# Mutations in a minibinder designed against UreE

The target was the bacterial urease accessory protein UreE.

Target sequence: MVIFDHRLETVPDATTWDLPLTAEERGRTRYRFDKPGFPSLFIQLPRGSFLRPGDCLGSPTGETITILAADEPLLHLTSGDRLILLKAAYHLGNRHVPLEVNLDYLRLAPDPVLADMLRGLGVRVAEITAPFFPERGAFHSH

Starting binder sequence: SLSERLFARVLRLAARLRELGRQMKAVGFGEDPALEAEYGRVHAEYEIVAEAFVKAEQEEDARERQ

Predicted structure:
């Protein structure tokens, strides 16, 4: 068991481990991770904390860890009409869907019902495997 | 709380493991069997206490969510 209870103030050149976590996993506090190739890991951070890719954590036993964004299944949304993507982002935001927002595409976790709705709006929907970087909520900037 | 008391023990055991590790490095790993054995005993206690802390912490976190 290795317990990571603090963030590092100075980023080291290398850490003991790199830990790939999905976007959902990066929001977990006081959580045990049993990942292949690792001892049991426990991340103890204050409530409301989240992990960003590149964050480094330390442990009382001296180990250090770098958080990475894991590849995960996603829907990749495109359109030749930018207004269609803007409308899609609005409707997904109203449903509180975690959404990655970029100039030319959107991404979200796989959902067959949302995929059908998005195609009905004229959105091109593709299944991909990639790192996921959803936007933080606009009204909760902590 | 139980979680806080267990974490205080985790910190004391972790500090002792770091000190023993420094001593083992200084004399050369494997060169002092008594030092190796003490490290093993302290590490075994650390694992027991760390597991208990993790369980207590997760139980407290679950209650605070409810």
């Amino acid at each position: 068991m290795v317990i990571f209870d603090h963030r590092l103030e100075t980023v080291p050149d290398a850490t003991t481990w790199d830990l790939p976590l999905t976007a959902e996993e990066r929001g977990r506090t006081r959580y045990r991770f049993d990942k292949p190739g690792f001892p049991s890991l426990f991340i103890q951070l204050p409530r409301g904390s989240f992990l960003r890719p590149g964050d480094c954590l330390g442990s009382p036993t001296g180990e250090t860890i770098t958080i990475l964004a894991a590849d995960e299944p996603l829907l990749h949304l495109t359109s030749g009409d930018r207004l269609i993507l803007l409308k899609a982002a609005y409707h997904l935001g109203n449903r509180h869907v975690p959404l990655e927002v970029n100039l030319d595409y959107l991404r979200l976790a796989p959902d067959p019902v949302l995929a059908d709705m998005l195609r009905g709006l004229g959105v091109r929907v593709a299944e991909i495997t990639a790192p996921f970087f959803p936007e933080r909520g606009a009204f909760h900037s902590h | 709380s139980l979680s806080e008391r267990l974490f205080a023990r985790v910190l004391r055991l972790a500090a002792r493991l770091r000190e023993l590790g420094r001593q083992m490095k200084a004399v050369g790993f494997g060169e002092d069997p008594a030092l190796e054995a003490e490290y093993g005993r302290v590490h075994a206690e650390y694992e027991i206490v760390a597991e208990a802390f993790v369980k207590a912490e997760q139980e407290e976190d679950a209650r605070e969510r409810q």

All structures were generated by computer, and the effects on binding were predicted from them rather than measured.

(1) The first variant carried Leu11Val, in the binder's first helix, where the leucine rested against target Pro60. Predicted binding was reduced, and the starting sequence remained the working design. Valine made no consistent contact with UreE, although binder Phe7 now touched Pro60. The shorter side chain probably could not reach this target loop.

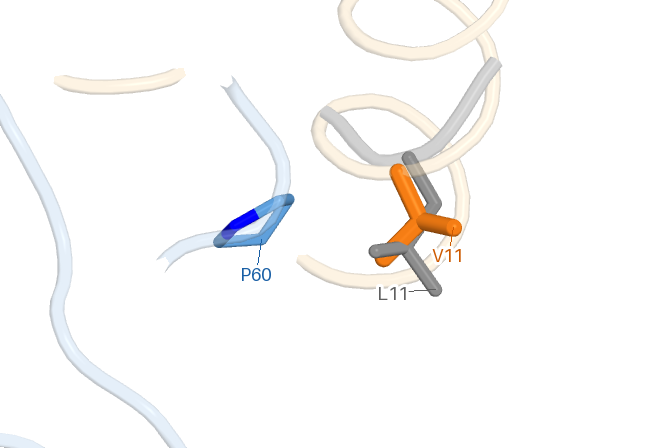
Leu11Val beside target Pro60, with the old side chain in gray, the new one in orange and the target in blue. The close-ups each come from a single predicted structure, whose polar contacts are dashed; only those that persist from model to model count as bonds in the text.

(2) Ala50Arg replaced a small residue in the binder's second helix that lay against target Met1. The variant was predicted to bind far more weakly, and it could not be placed reliably on UreE. A long, charged side chain probably did not fit where a methyl group had met the nonpolar methionine.

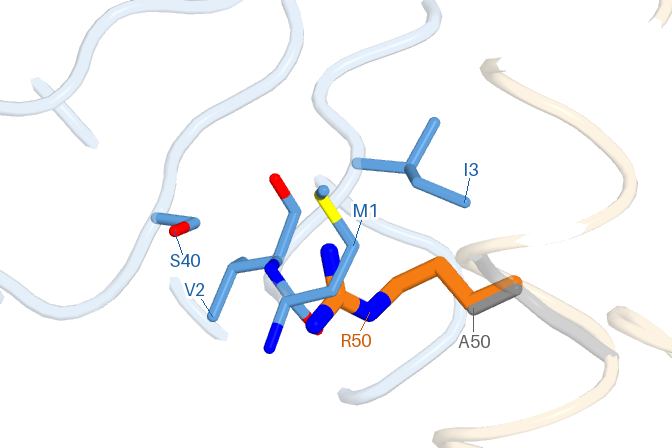
Ala50Arg overlaid on the earlier design's pose, with target Met1, Val2, Ile3 and Ser40.

(3) Phe7Tyr, Glu57Phe and Glu64Gln were made together. In the first helix, Phe7 touched target Asp5. In the second, Glu57 formed a salt bridge with target Arg30, touched Phe42 and hydrogen-bonded to Gln44, while Glu64 formed a salt bridge with target Arg47. Predicted binding improved, and this variant became the working design. Tyr7 kept the Asp5 contact, added a hydrogen bond to it and reached target Ile3. Phe57 lay against the target's strand residues Arg30, Phe42 and Gln44, and Gln64 hydrogen-bonded to Arg47. The added hydroxyl and aromatic packing may have outweighed the lost salt bridges, but no single mutation could be credited.

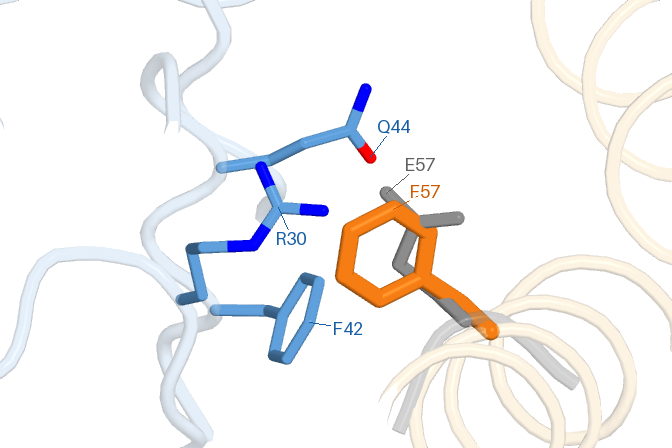
Glu57Phe with target Arg30, Phe42 and Gln44.

(4) Ala14Thr altered a first-helix residue that sat against target Pro60 and Thr61. The mutation was predicted to be very harmful. Threonine touched the same loop residues, but binder Tyr7 lost its packing against target Asp5. The branched side chain may have nudged the helix out of a close fit.

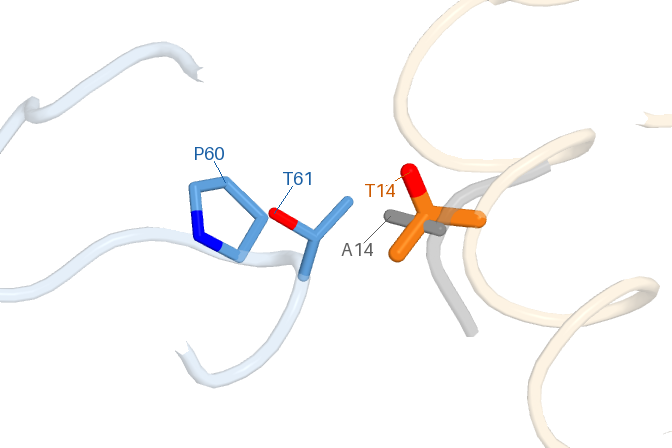
Ala14Thr with target Pro60 and Thr61.

(5) Gln58Val changed a second-helix residue in contact with target Phe42. This variant was predicted to bind more tightly, and Val58 was carried forward. Valine touched the same phenylalanine, so the contacts alone did not explain the gain. A compact, nonpolar side chain plausibly suited the aromatic ring better than a flexible, polar one.

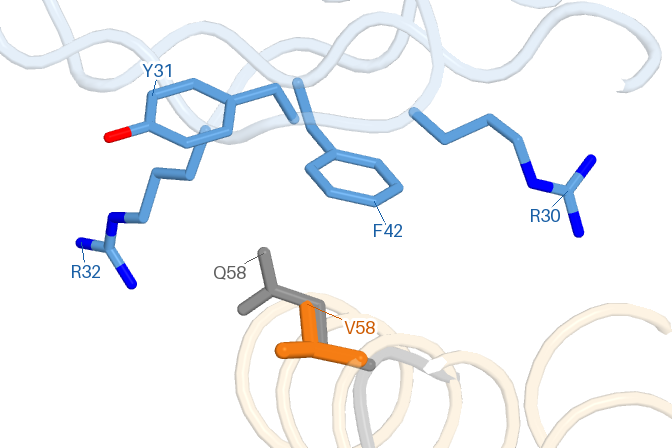
Gln58Val with target Arg30, Tyr31, Arg32 and Phe42.

(6) Phe53His exchanged a second-helix ring that lay against target Ile3 and Phe42. The change was predicted to be helpful and joined the working design. His53 gave up those contacts and hydrogen-bonded to target Gln44, while binder Val54 gained contact with Ile3. The smaller, polar ring may have supplied a partner for the glutamine while its neighbor took over some of the packing.

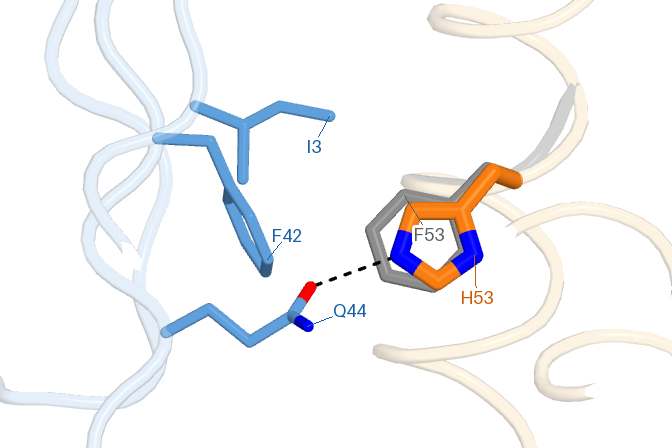
Phe53His with target Ile3, Phe42 and Gln44.

(7) Ala14Glu put an acidic residue in place of the alanine facing target Pro60 and Thr61. Predicted binding fell sharply, and no dependable model of the complex emerged. Glutamate was probably too large for this close approach, and its charge may have been costly to bury.

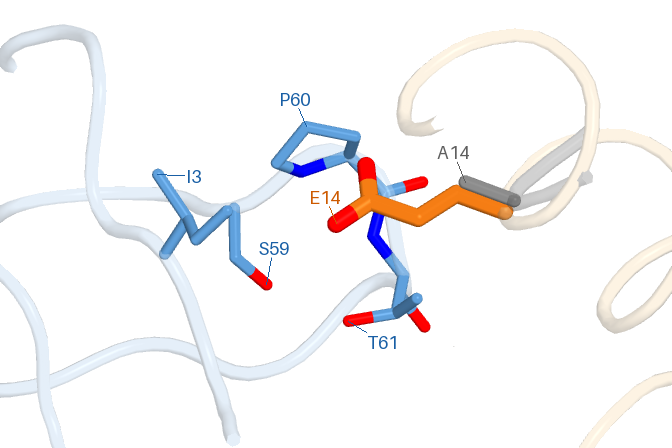
Ala14Glu overlaid on the earlier design's pose, with target Ile3, Ser59, Pro60 and Thr61.

(8) Ala50Thr modestly enlarged the binder residue resting on target Met1. The variant was predicted to bind much more weakly. Thr50 touched target Met1 and Ile3, and binder Glu51 also reached Met1. In the binder's first helix, however, Tyr7 lost target Ile3, and Ala14 and Arg18 lost target Thr61. Extra bulk on one helix seemed to have unseated the other, despite the local gain in contacts.

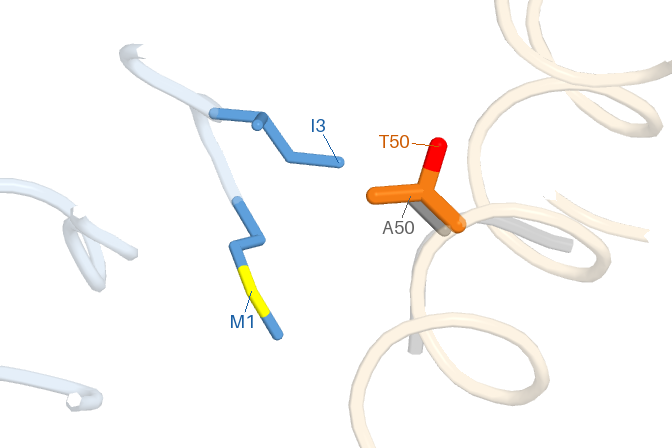
Ala50Thr with target Met1 and Ile3.

(9) This variant combined Leu11Ile, Glu51Lys and Asp61Asn. Leu11 touched target Pro60. On the second helix, Glu51 formed a salt bridge with target Arg32, and Asp61 did so with target Arg30 and Arg47. Predicted binding was greatly reduced. Ile11 still met Pro60, but Lys51 only grazed target Met1, and Asn61 held Arg30 and Arg47 through hydrogen bonds alone. The loss of charge pairing with the target's arginines was a likely cause, though the mutations were not tested separately.

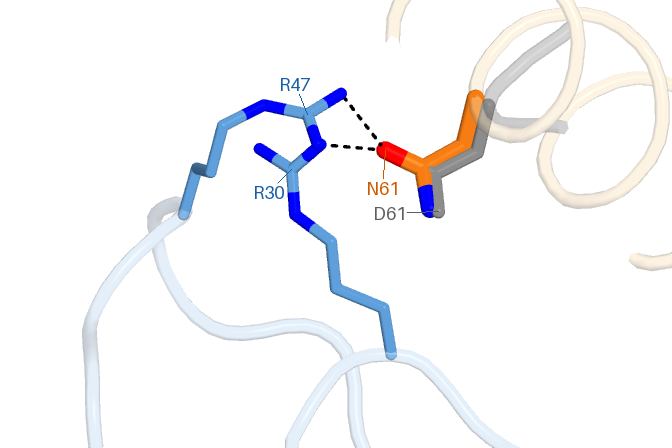
Asp61Asn with target Arg30 and Arg47.

(10) Arg65Ile removed a positive charge near the binder's C-terminus that lay close to target Arg47. Predicted binding was essentially unchanged, and the working design kept its arginine. Isoleucine made only glancing contact with Arg47. Any repulsion between the two arginines was probably minor, perhaps because side chains at a helix end can move apart.

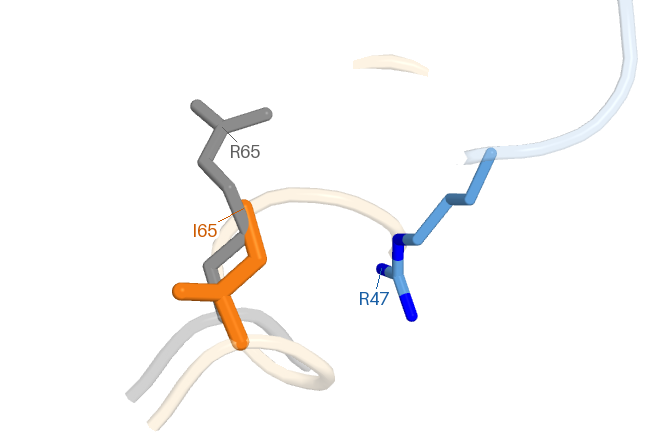
Arg65Ile with target Arg47.

(11) Tyr46Arg, Glu51Asp and Phe57Trp all fell on the second helix. Tyr46 hydrogen-bonded to the backbone of target Met1 and touched Thr61, Glu51 paired with target Arg32, and Phe57 covered target Arg30, Phe42 and Gln44. The combination was predicted to be severely harmful. The binder's placement became too uncertain to assign contacts. Loss of the tyrosine ring, the shorter acid or the bulkier tryptophan could each have contributed.

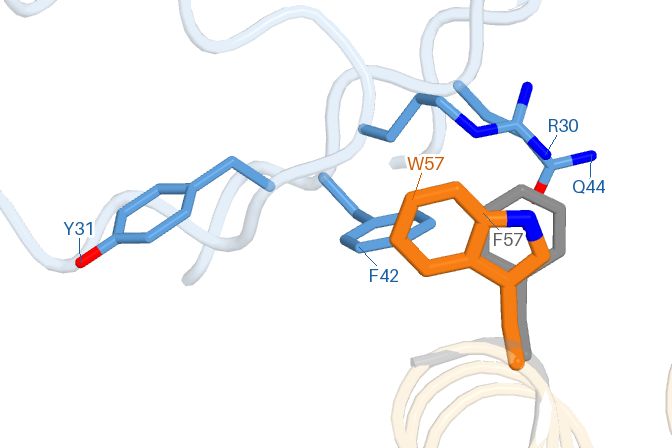
Phe57Trp overlaid on the earlier design's pose, with target Arg30, Tyr31, Phe42 and Gln44.

(12) Ala14Lys placed a basic side chain where alanine met target Pro60 and Thr61. Far weaker binding was predicted, with no reliable bound arrangement. Because neutral, acidic and basic replacements had all fared poorly here, size seemed a better explanation than charge.

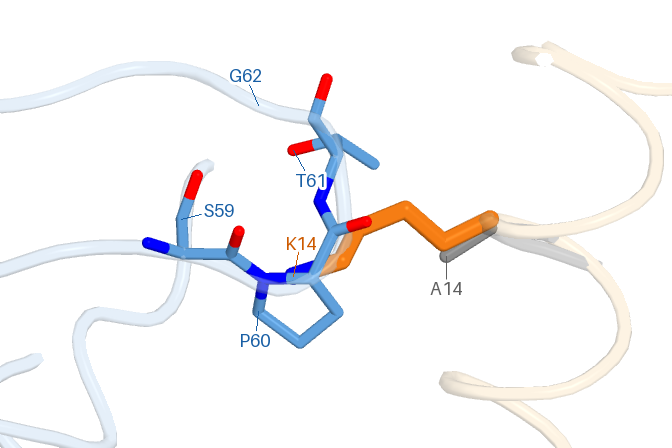
Ala14Lys overlaid on the earlier design's pose, with target Ser59, Pro60, Thr61 and Gly62.

(13) Tyr7Val, Tyr46Lys and Glu47Leu were introduced together. Tyr7 touched target Ile3 and hydrogen-bonded to Asp5. Binder Tyr46 and Glu47 both hydrogen-bonded to the backbone of target Met1, and Tyr46 also touched target Thr61. Predicted binding dropped steeply, and the modelled complex was too uncertain to interpret. The variant had probably lost its hold on the target's N-terminal segment, although each mutation's share was unknown.

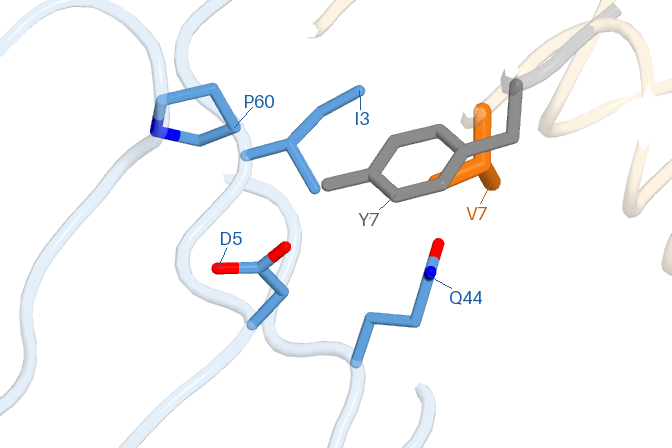
Tyr7Val overlaid on the earlier design's pose, with target Ile3, Asp5, Gln44 and Pro60.

(14) This variant carried Tyr7Lys, Ala14Thr and Val54Ile. Tyr7 contacted target Ile3 and Asp5, Ala14 met target Pro60 and Thr61, and Val54 sat among target Met1, Ile3 and Phe42. It was predicted to bind more weakly. Lys7 formed a salt bridge with Asp5 and a hydrogen bond to target Gln44. Thr14 and Ile54 kept their predecessors' partners, but binder Arg18 lost contact with Thr61. Thr14 was a plausible cause, given its earlier effect alone, while the roles of the other two mutations were unresolved.

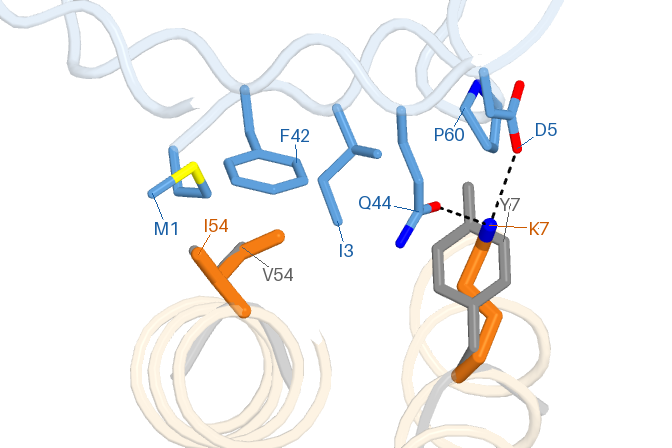
Val54Ile and Tyr7Lys with target Met1, Ile3, Asp5, Phe42, Gln44 and Pro60.

(15) Tyr46Ala shortened the binder residue that hydrogen-bonded to the backbone of target Met1 and leaned on Thr61. The mutation was predicted to be harmful. Alanine had no persistent contact with UreE, and binder Arg18 lost Thr61, although binder Glu51 gained contact with Met1. The tyrosine's length and hydroxyl probably let it span the target's N-terminus and the nearby loop.

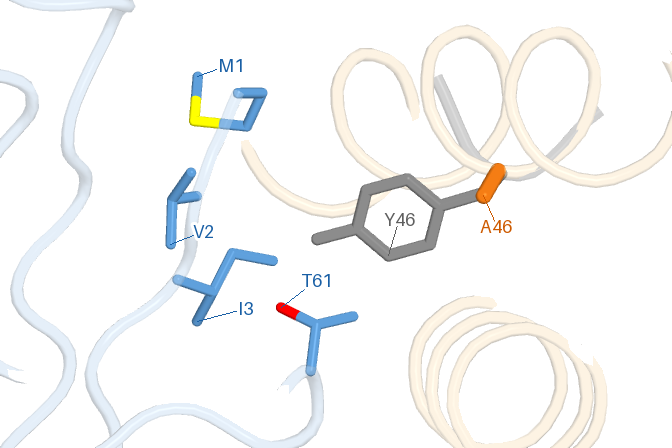
Tyr46Ala with target Met1, Val2, Ile3 and Thr61.

(16) Ala14Gln, Glu51Asp and Arg65Glu were combined. Ala14 touched target Pro60 and Thr61, Glu51 paired with target Arg32, and Arg65 lay near target Arg47. Predicted binding was much reduced. Asp51 kept the salt bridge and Glu65 formed one with Arg47, while binder Val54 and Gln64 gained packing against Arg32 and Arg47, respectively. However, Gln14 touched only Thr61, binder Arg18 lost both its hydrogen bond to the Pro60 backbone and its Thr61 contact, and binder Tyr7 lost its packing against target Asp5. Crowding at position 14 probably outweighed the new charge pair, though this variant did not isolate it.

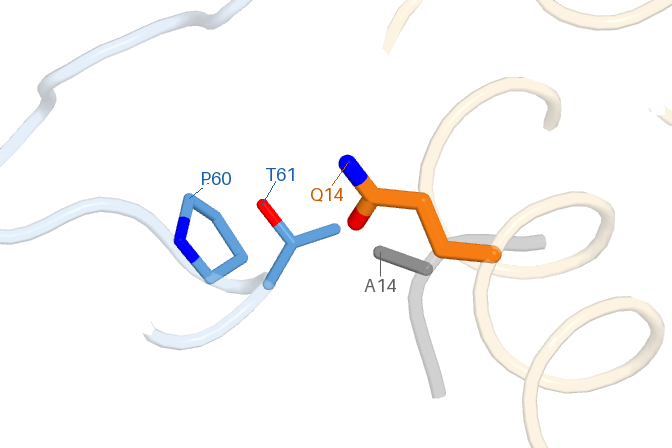
Ala14Gln with target Pro60 and Thr61.

The best design overall was variant 6, which carried Phe7Tyr, Phe53His, Glu57Phe, Gln58Val and Glu64Gln. It was predicted to bind far more tightly than the starting design, and its interface was modelled with confidence.

Final binder sequence: SLSERLYARVLRLAARLRELGRQMKAVGFGEDPALEAEYGRVHAEYEIVAEAHVKAFVEEDARQRQ

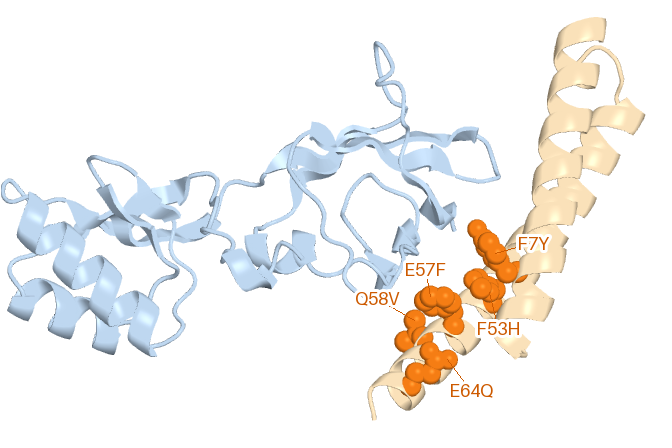
The final complex, with UreE in pale blue, the binder in pale orange and the side chains that differ from the start as orange spheres.

The predictions favored a binder with both helices seated closely on UreE. That meant alanine at binder position 14, against target Pro60 and Thr61, and at position 50, against target Met1. Around these small residues, binder Leu11 and Arg18 reached the target's Pro60 loop, and binder Tyr46 and Glu47 hydrogen-bonded to the Met1 backbone. The favored design met target Phe42 with nonpolar side chains at positions 54, 57 and 58. It offered hydrogen bonds from Tyr7, His53 and Gln64 to target Asp5, Gln44 and Arg47, respectively, and set acids at positions 51 and 61 against the target's arginines. Of the adopted mutations, only Phe53His and Gln58Val were supported individually.

The predictions argued against enlarging Ala14 or Ala50 and against shortening Leu11 or Tyr46. Less directly, they also argued against removing the negative charges at positions 51 and 61. New contacts did not appear to compensate for loosening the first helix from the target.